# Side-chain replacements in a nanobody directed at a Rhizobiaceae DNA polymerase

The site on this target, a DNA-directed DNA polymerase from Rhizobiaceae (possibly a single domain of it), posed a mixed chemical problem. Its largely helical surface placed acidic and basic side chains beside aromatic ones, so a binder had to cover nonpolar surface while accommodating nearby charges.

Target sequence: MTDIHSFDPAWEGIRPLIEKVWGYCDANDISAKTVTLKVKYANFTQITRSKTTAMPFGSFFDLEDTVKSLLEAIFPVSRGIRLLGVTLSSLERKSAEREPPQLLLFT

Starting nanobody sequence: QVQLVESGGALVQPGGSLRLSCAASGFISGIITLRWYRQAPGKEREWVAGMSVYTGSTSYEDSVKGRFTISRDDARNTVYLQMNSLKPEDTAVYYCNVFKRGYYWGQGTQVTVSS

Here is the predicted structure of the unmutated complex.
Amino acid sequence: MTDIHSFDPAWEGIRPLIEKVWGYCDANDISAKTVTLKVKYANFTQITRSKTTAMPFGSFFDLEDTVKSLLEAIFPVSRGIRLLGVTLSSLERKSAEREPPQLLLFT
Amino acid sequence: QVQLVESGGALVQPGGSLRLSCAASGFISGIITLRWYRQAPGKEREWVAGMSVYTGSTSYEDSVKGRFTISRDDARNTVYLQMNSLKPEDTAVYYCNVFKRGYYWGQGTQVTVSS
Repeated sequence: MTDIHSFDPAWEGIRPLIEKVWGYCDANDISAKTVTLKVKYANFTQITRSKTTAMPFGSFFDLEDTVKSLLEAIFPVSRGIRLLGVTLSSLERKSAEREPPQLLLFT
Repeated sequence: QVQLVESGGALVQPGGSLRLSCAASGFISGIITLRWYRQAPGKEREWVAGMSVYTGSTSYEDSVKGRFTISRDDARNTVYLQMNSLKPEDTAVYYCNVFKRGYYWGQGTQVTVSS
């Protein structure tokens, strides 16, 4: 495992992670409004970069493009990248049909 | 690039059981999500069950939890939906769906639960 110093190898490394977090959301019928890129450098310092949207990411390609933009923005780097991570948050259930009308009890 | 063919739909009495199959072929390497949807007449298609290939974890829509089970047979490239304790409201066309950088759908199989 070697430190990453440029965009192309970083992108190749992070693409499978984007697919995996999207797959988790699909399998659970949930969607997300926030994606966070985590970068840890060779000296163990760490940064995060996030994007929150008004509506959940509408397609895998919207998510992928967003992560790509976040990743592009951290280059050039002065130190090698030791770890990359992707996290989805601000999760919503797609099939949260509410149920219920409330049952009201009056006394 | 991925072809899906559902089978196993039938007419069955309330309380009965049925197993649906979804055979996948073509360029199936790299599929990361497996799902079942259903669509009743006059209603929107709704998610029923999903499985993450990466983790193997499964999830279900509330009305089918405990009654339906999604599973797979990797040697046969087939996804299953075991449906038990069937109710009239389970009547629908059932669709298999996979994600591999894009979504692929089968043509569906009809399940009818009626006395």

All structures and binding changes came from a computational model that assessed predicted interfaces, and none was measured. Residues were numbered sequentially along each chain, without an antibody numbering scheme. Each variant was made from, and compared with, the best design up to that point, called the parent sequence. All replacements were in the binder.

## I32→L

Replacing I32 with leucine in CDR1 was predicted to weaken binding. Both side chains rested against target E19, so the contacts did not explain the difference. I32 was kept.

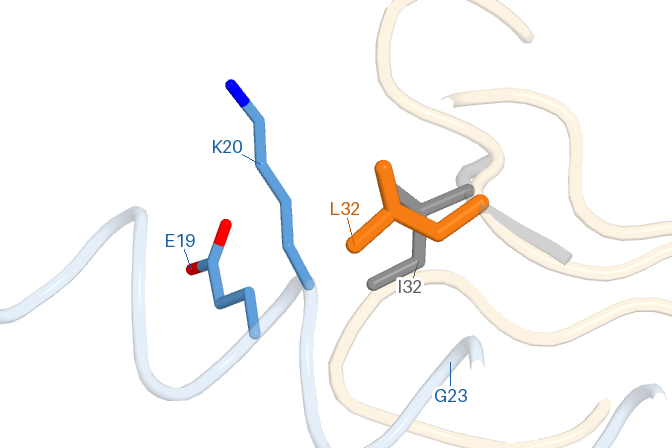
I32→L beside target E19, K20 and G23, with the old side chain in gray, the new one in orange and target residues in blue. In every panel, a dashed line is a polar contact in that particular model; the description keeps to bonds found in a majority of the models.

## Y103→V

The CDR3 variant Y103→V ranked far worse. Y103 had formed hydrogen bonds with target W22 and D26 and lain against D26, whereas the variant could not be placed reliably on the target. Valine is shorter and lacks a hydroxyl group, so the loss of reach and hydrogen bonding was a likely cause.

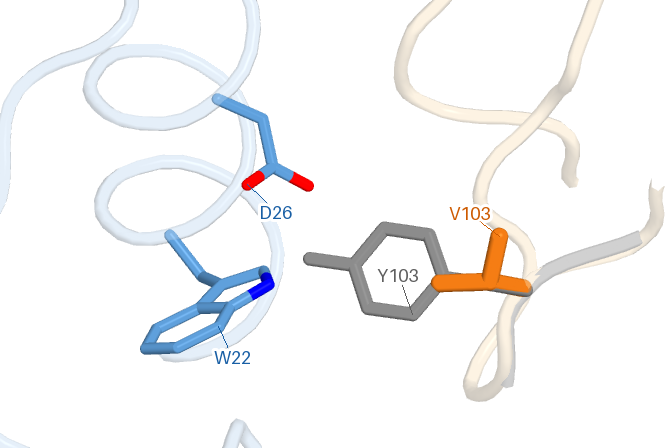
Y103→V, overlaid on the earlier pose, with target W22 and D26.

## R35→Y, Y54→W and F99→M

Together, R35→Y, Y54→W and F99→M were expected to reduce affinity sharply. In the parent sequence, R35 of CDR1 formed a salt bridge with target D26, Y54 of CDR2 lay against target K20, and F99 of CDR3 met target W22 and F60. No dependable bound arrangement emerged for the variant. Losing the charge at 35 or the ring at 99 could have contributed, as could the added bulk at 54.

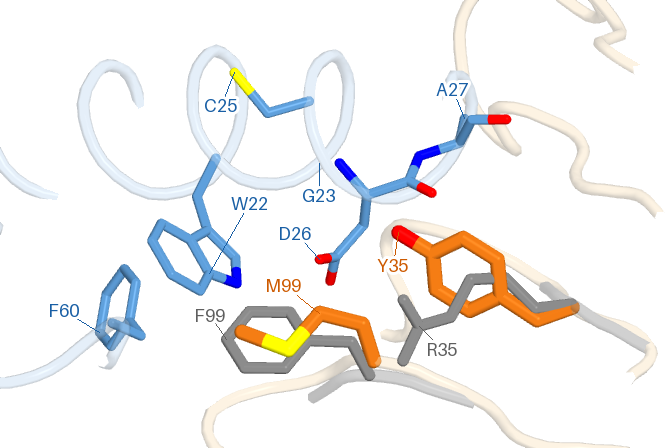
R35→Y and F99→M, overlaid on the earlier pose, with target W22, G23, C25, D26, A27 and F60.

## M51→P, S52→F and F99→M

The variant carrying M51→P, S52→F and F99→M underperformed by a wide margin in silico. M51 and S52 of CDR2 had only grazed target A27, while F99 had engaged target W22 and F60. The new binding mode was uncertain. Proline may have distorted the backbone, phenylalanine may have been too large, or methionine may have matched the target's rings poorly. The starting design remained the parent sequence.

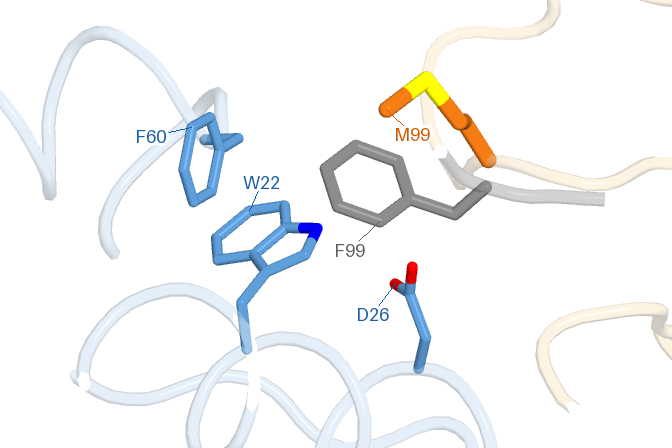
F99→M, overlaid on the earlier pose, with target W22, D26 and F60.

## R35→K, T58→K and G102→S

Combining R35→K, T58→K and G102→S was predicted to strengthen binding. K35 preserved the salt bridge to target D26 without arginine's close approach to the positively charged target K94, and binder T33 gained a hydrogen bond to D26. Positions 58 and 102 had no consistent target contact before or after. A better charge arrangement around D26 was a plausible reason, although R35→K was not tested alone. All three replacements were carried forward.

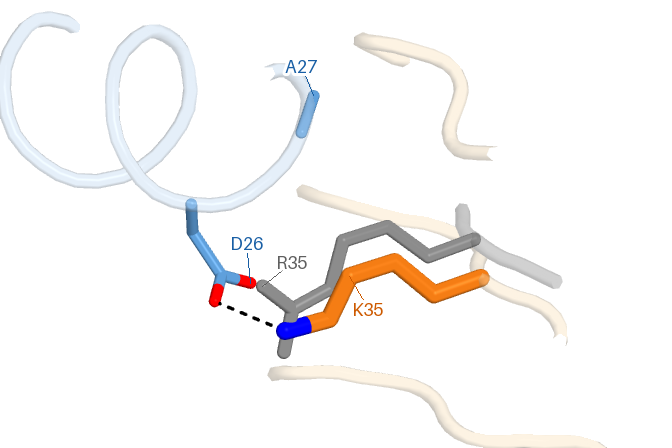
R35→K with target D26 and A27.

## T33→S, K35→R and K58→T

Introducing T33→S with the reversions K35→R and K58→T was predicted to diminish binding greatly. T33 had hydrogen-bonded to target D26 and fitted against D26 and A27, while K35 had paired with D26 and K58 had made no lasting contact. The model found no convincing placement for the variant. Removing threonine's methyl group while restoring arginine may have unsettled the region around D26, and the parent sequence was retained.

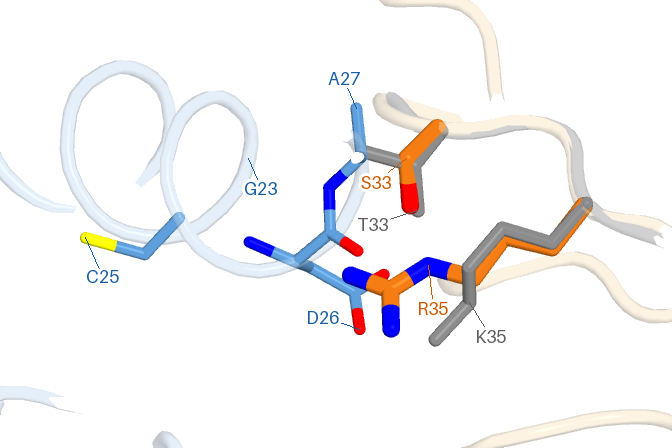
T33→S and K35→R, overlaid on the earlier pose, with target G23, C25, D26 and A27.

## I32→V, Y54→T and R101→Q

With I32→V, Y54→T and R101→Q, the design ranked worse. R101 of CDR3 had formed salt bridges with target E19 and E64 and leaned on F60, but neutral Q101 made only a backbone hydrogen bond with E19. T54 scarcely reached target K20, while V32 still contacted E19. The lost charge pairs offered a likely explanation, though the effects could not be separated.

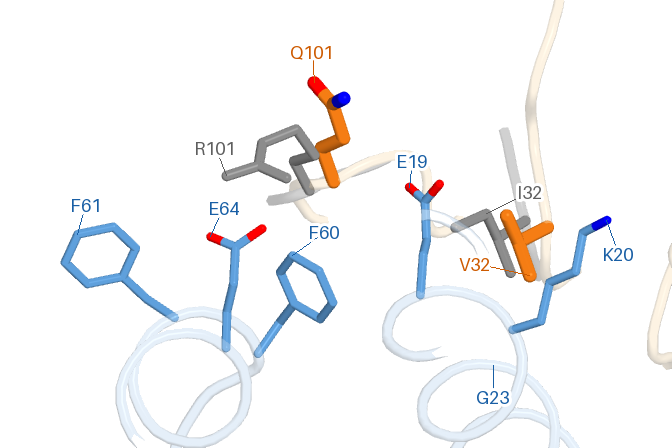
R101→Q and I32→V with target E19, K20, G23, F60, F61 and E64.

## Y54→M, S59→A and F99→V

Reduced affinity was expected for the combination of Y54→M, S59→A and F99→V. M54 contacted target P16 as well as K20, A59 lost serine's hydrogen bond to target N28, and V99 only brushed target W22 and D26. The binder also shifted, moving its I32 from target E19 to W22 and F60 and bringing its K35 near target K94. Binder Y103 lost its hydrogen bond to W22 and its packing against D26, so the disturbance spread beyond the replaced residues.

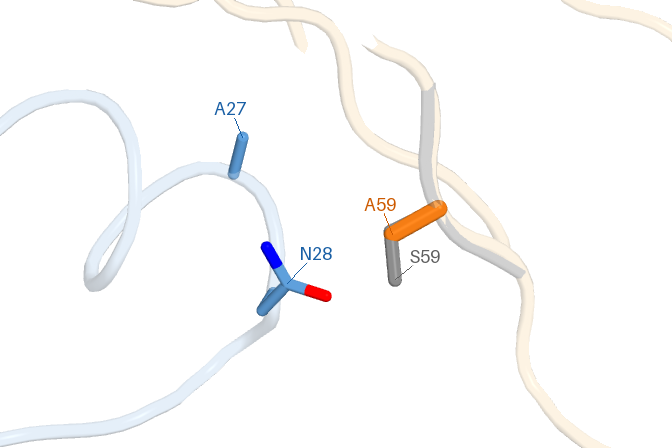
S59→A with target A27 and N28, the old binder superimposed on the new pose.

## F99→V, R101→L and S102→T

The CDR3 replacements F99→V, R101→L and S102→T together ranked far worse. F99 and R101 had covered the target's W22 and F60 patch, with R101 also pairing with E19 and E64, whereas S102 had no regular partner. The variant's orientation could not be established, plausibly because the loop had lost both an aromatic ring and a positive charge.

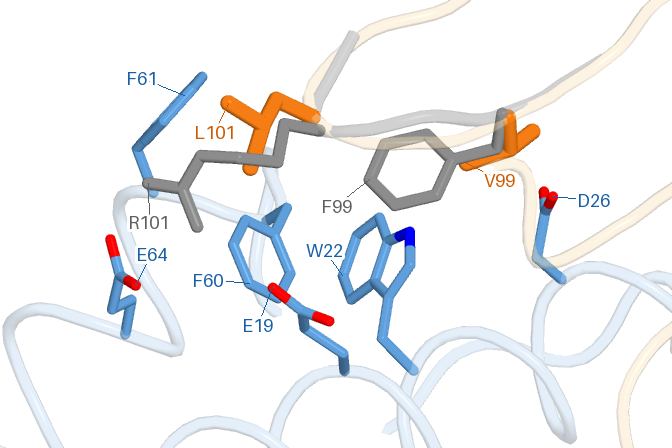
R101→L and F99→V, overlaid on the earlier pose, with target E19, W22, D26, F60, F61 and E64.

## K100→A

The single CDR3 replacement K100→A outperformed the parent sequence in silico. Neither residue made persistent contact with the target, leaving the gain unexplained by contacts. An indirect effect on the neighbouring F99 and R101 was possible. A100 was carried forward.

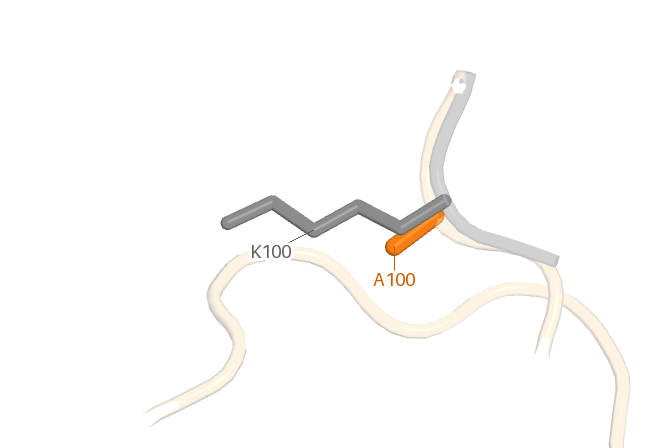
K100→A, with no target residue close enough to be drawn.

## S52→A, T55→S and S57→T

In CDR2, S52→A, T55→S and S57→T were jointly predicted to boost binding. S52 had lightly touched target A27, and A52 skimmed both G23 and A27. Positions 55 and 57 had no stable target contact in either design. A small nonpolar group may have suited this glycine and alanine surface, but no replacement could be credited individually. All three entered the parent sequence.

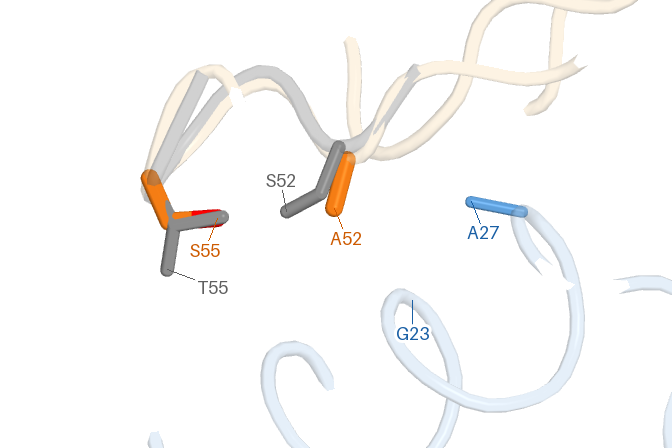
S52→A and T55→S with target G23 and A27, the old binder superimposed on the new pose.

## I32→N

The I32→N variant underperformed in silico. N32 still lay against target E19, and binder R101 gained packing there while losing it at target F61. Binder T33 exchanged its hydrogen bond to target D26 for one to the backbone of G23, against which it no longer packed. Since leucine had also ranked worse here, isoleucine's particular shape may have mattered beyond its hydrophobicity.

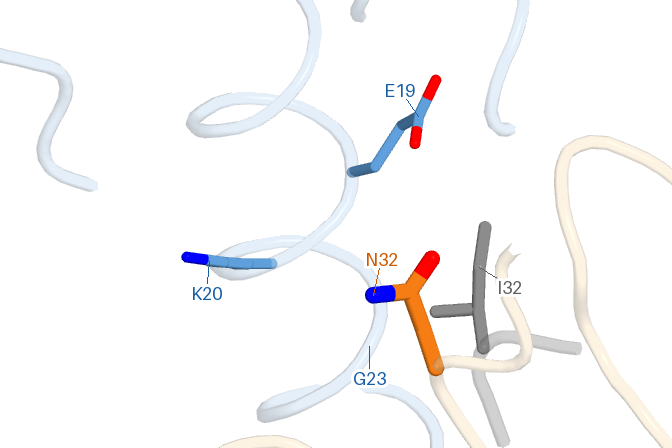
I32→N with target E19, K20 and G23.

## K35→R, A52→S and T57→S

A large weakening of binding was predicted for K35→R, A52→S and T57→S. The binder adopted a different position, in which residue 35 left target D26 to pair with E19 and contact F60, close to the like-charged target R15. S52 now hydrogen-bonded to target W22, and S57 grazed target G58. Hydrogen bonds from binder T33 to D26 and from binder S59 to the A27 backbone disappeared. The new contacts apparently did not compensate for those lost.

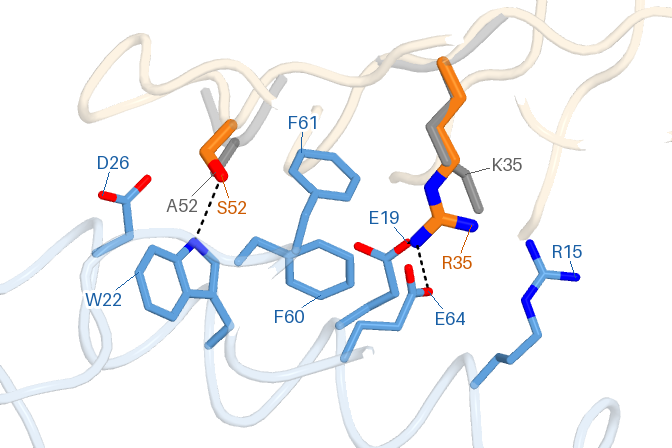
K35→R and A52→S with target R15, E19, W22, D26, F60, F61 and E64, the old binder superimposed on the new pose.

## M51→S, R101→Y and Y103→L

The set M51→S, R101→Y and Y103→L ranked far worse than the parent sequence. In a shifted complex, Y101 still met target F60 and F61 and hydrogen-bonded to E19, but the salt bridges to E19 and E64 were gone. L103 lost tyrosine's hydrogen bonds to target W22 and D26 and found no steady partner. Position 51 stayed in marginal contact with target A27, which suggested that the CDR3 changes mattered more.

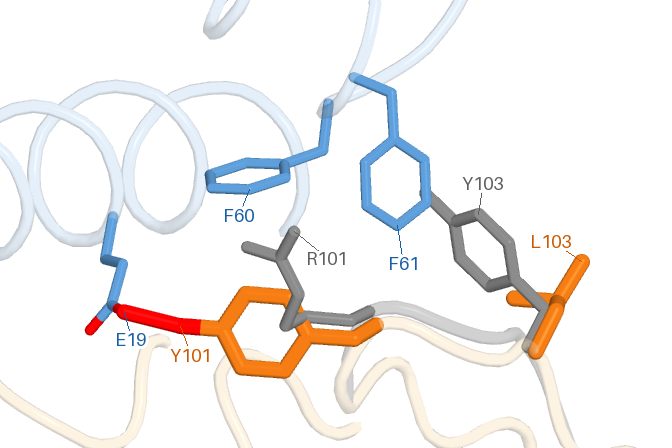
R101→Y and Y103→L with target E19, F60 and F61, the old binder superimposed on the new pose.

## R101→W

On its own, R101→W was expected to reduce affinity greatly. Tryptophan lay against target E19, F60 and F61 and removed a positive charge near target R15, but it could not form the salt bridges to E19 and E64. This isolated replacement suggested that pairing with the acids outweighed both the nearby like charge and anything a large ring could add.

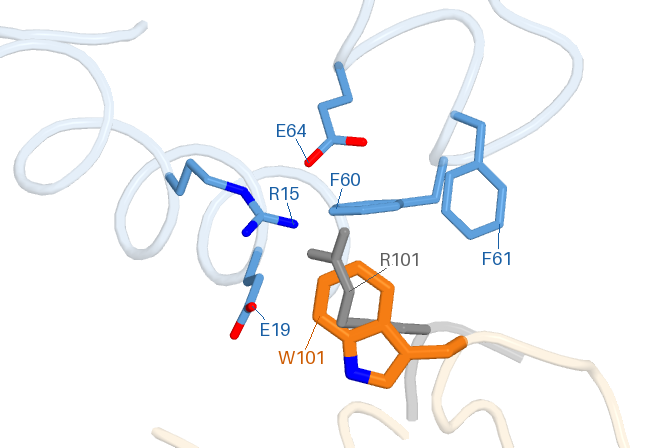
R101→W with target R15, E19, F60, F61 and E64.

## A52→T, Y54→E and Y103→I

Diminished binding was predicted when A52→T, Y54→E and Y103→I were combined. T52 made glancing contact with target Y24 in addition to G23 and A27. E54 hardly reached target K20 and formed no salt bridge despite its opposite charge. I103 held no regular target contact, consistent with a need for tyrosine's reach and hydrogen bonds at W22 and D26.

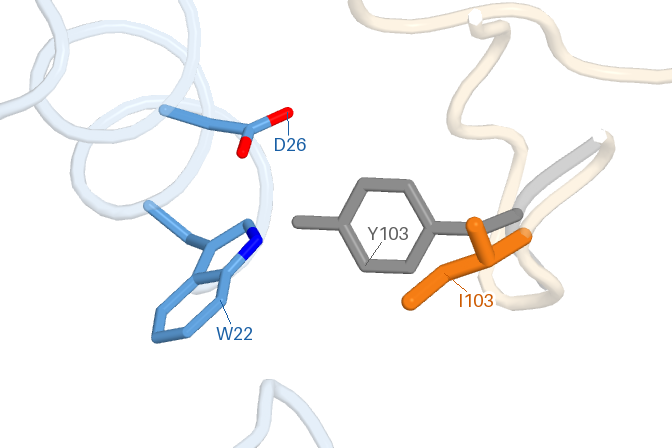
Y103→I with target W22 and D26.

## K35→R, A52→S and K58→T

The reversions K35→R, A52→S and K58→T together ranked worse. R35 kept the salt bridge to target D26, S52 only skimmed target A27, and position 58 still lacked a partner. The binder shifted, however, and again lost the hydrogen bonds from its T33 to D26 and from its S59 to the A27 backbone. The salt bridge alone thus appeared insufficient to preserve the surrounding network.

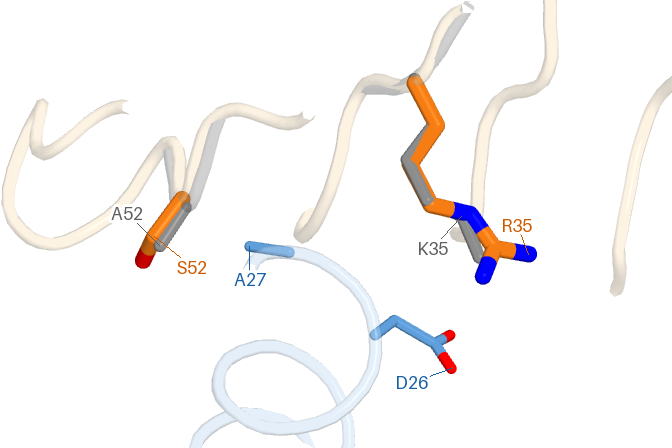
K35→R and A52→S with target D26 and A27, the old binder superimposed on the new pose.

## Y54→F

Y54→F left predicted binding essentially unchanged. Both rings rested against target K20, suggesting that the hydroxyl group contributed little. The parent sequence kept Y54.

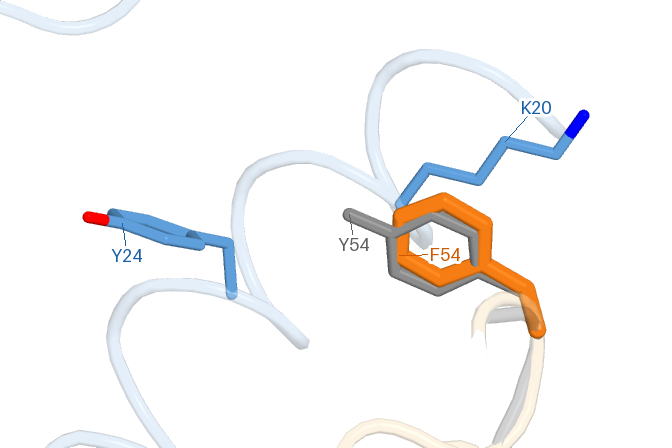
Y54→F with target K20 and Y24.

## The final design

The best design carried R35→K, S52→A, T55→S, S57→T, T58→K, K100→A and G102→S. It ranked far better than the starting nanobody, and its interface was predicted with confidence.

Final sequence: QVQLVESGGALVQPGGSLRLSCAASGFISGIITLKWYRQAPGKEREWVAGMAVYSGTKSYEDSVKGRFTISRDDARNTVYLQMNSLKPEDTAVYYCNVFARSYYWGQGTQVTVSS

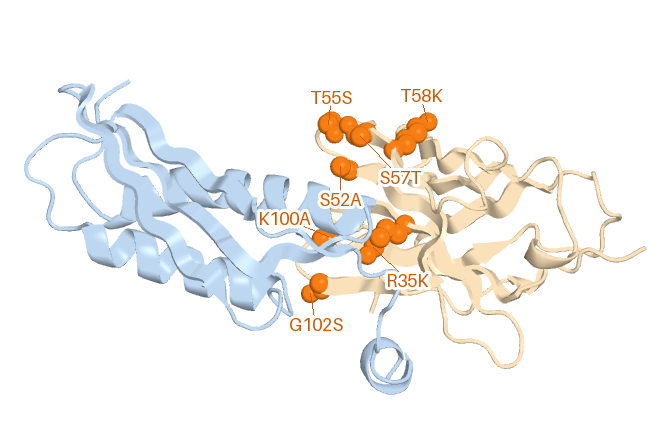
The final complex, with the target in pale blue, the binder in pale orange and side chains that differ from the start as orange spheres.

## What the predictions favored

The predictions favored a binder that paired with the target's acids while covering the adjacent aromatic patch. At binder position 101 this meant arginine, which reached target E19 and E64 and lay against F60 and F61. Around target D26, it meant lysine at 35 for a salt bridge, threonine at 33 for a hydrogen bond, and tyrosine at 103 to bond with both D26 and W22. Single replacements supported the choices at 101 and 103, whereas the evidence for 33 and 35 came from combinations.

Elsewhere, the favored binder placed isoleucine at 32 against target E19, either tyrosine or phenylalanine at 54 against K20, and the untested framework W47 against N28 and D29. Combined replacements pointed more tentatively to phenylalanine at 99 for target W22 and F60, a small residue at 52 near G23 and A27, and serine at 59 for hydrogen bonding near A27 and N28. Alanine ranked above lysine at 100, showing that a position without steady contact could still matter.

The changes to avoid, according to these predictions, were neutral residues at 101, aliphatic residues at 103, leucine or asparagine at 32, and combinations that removed the ring at 99 or restored arginine at 35.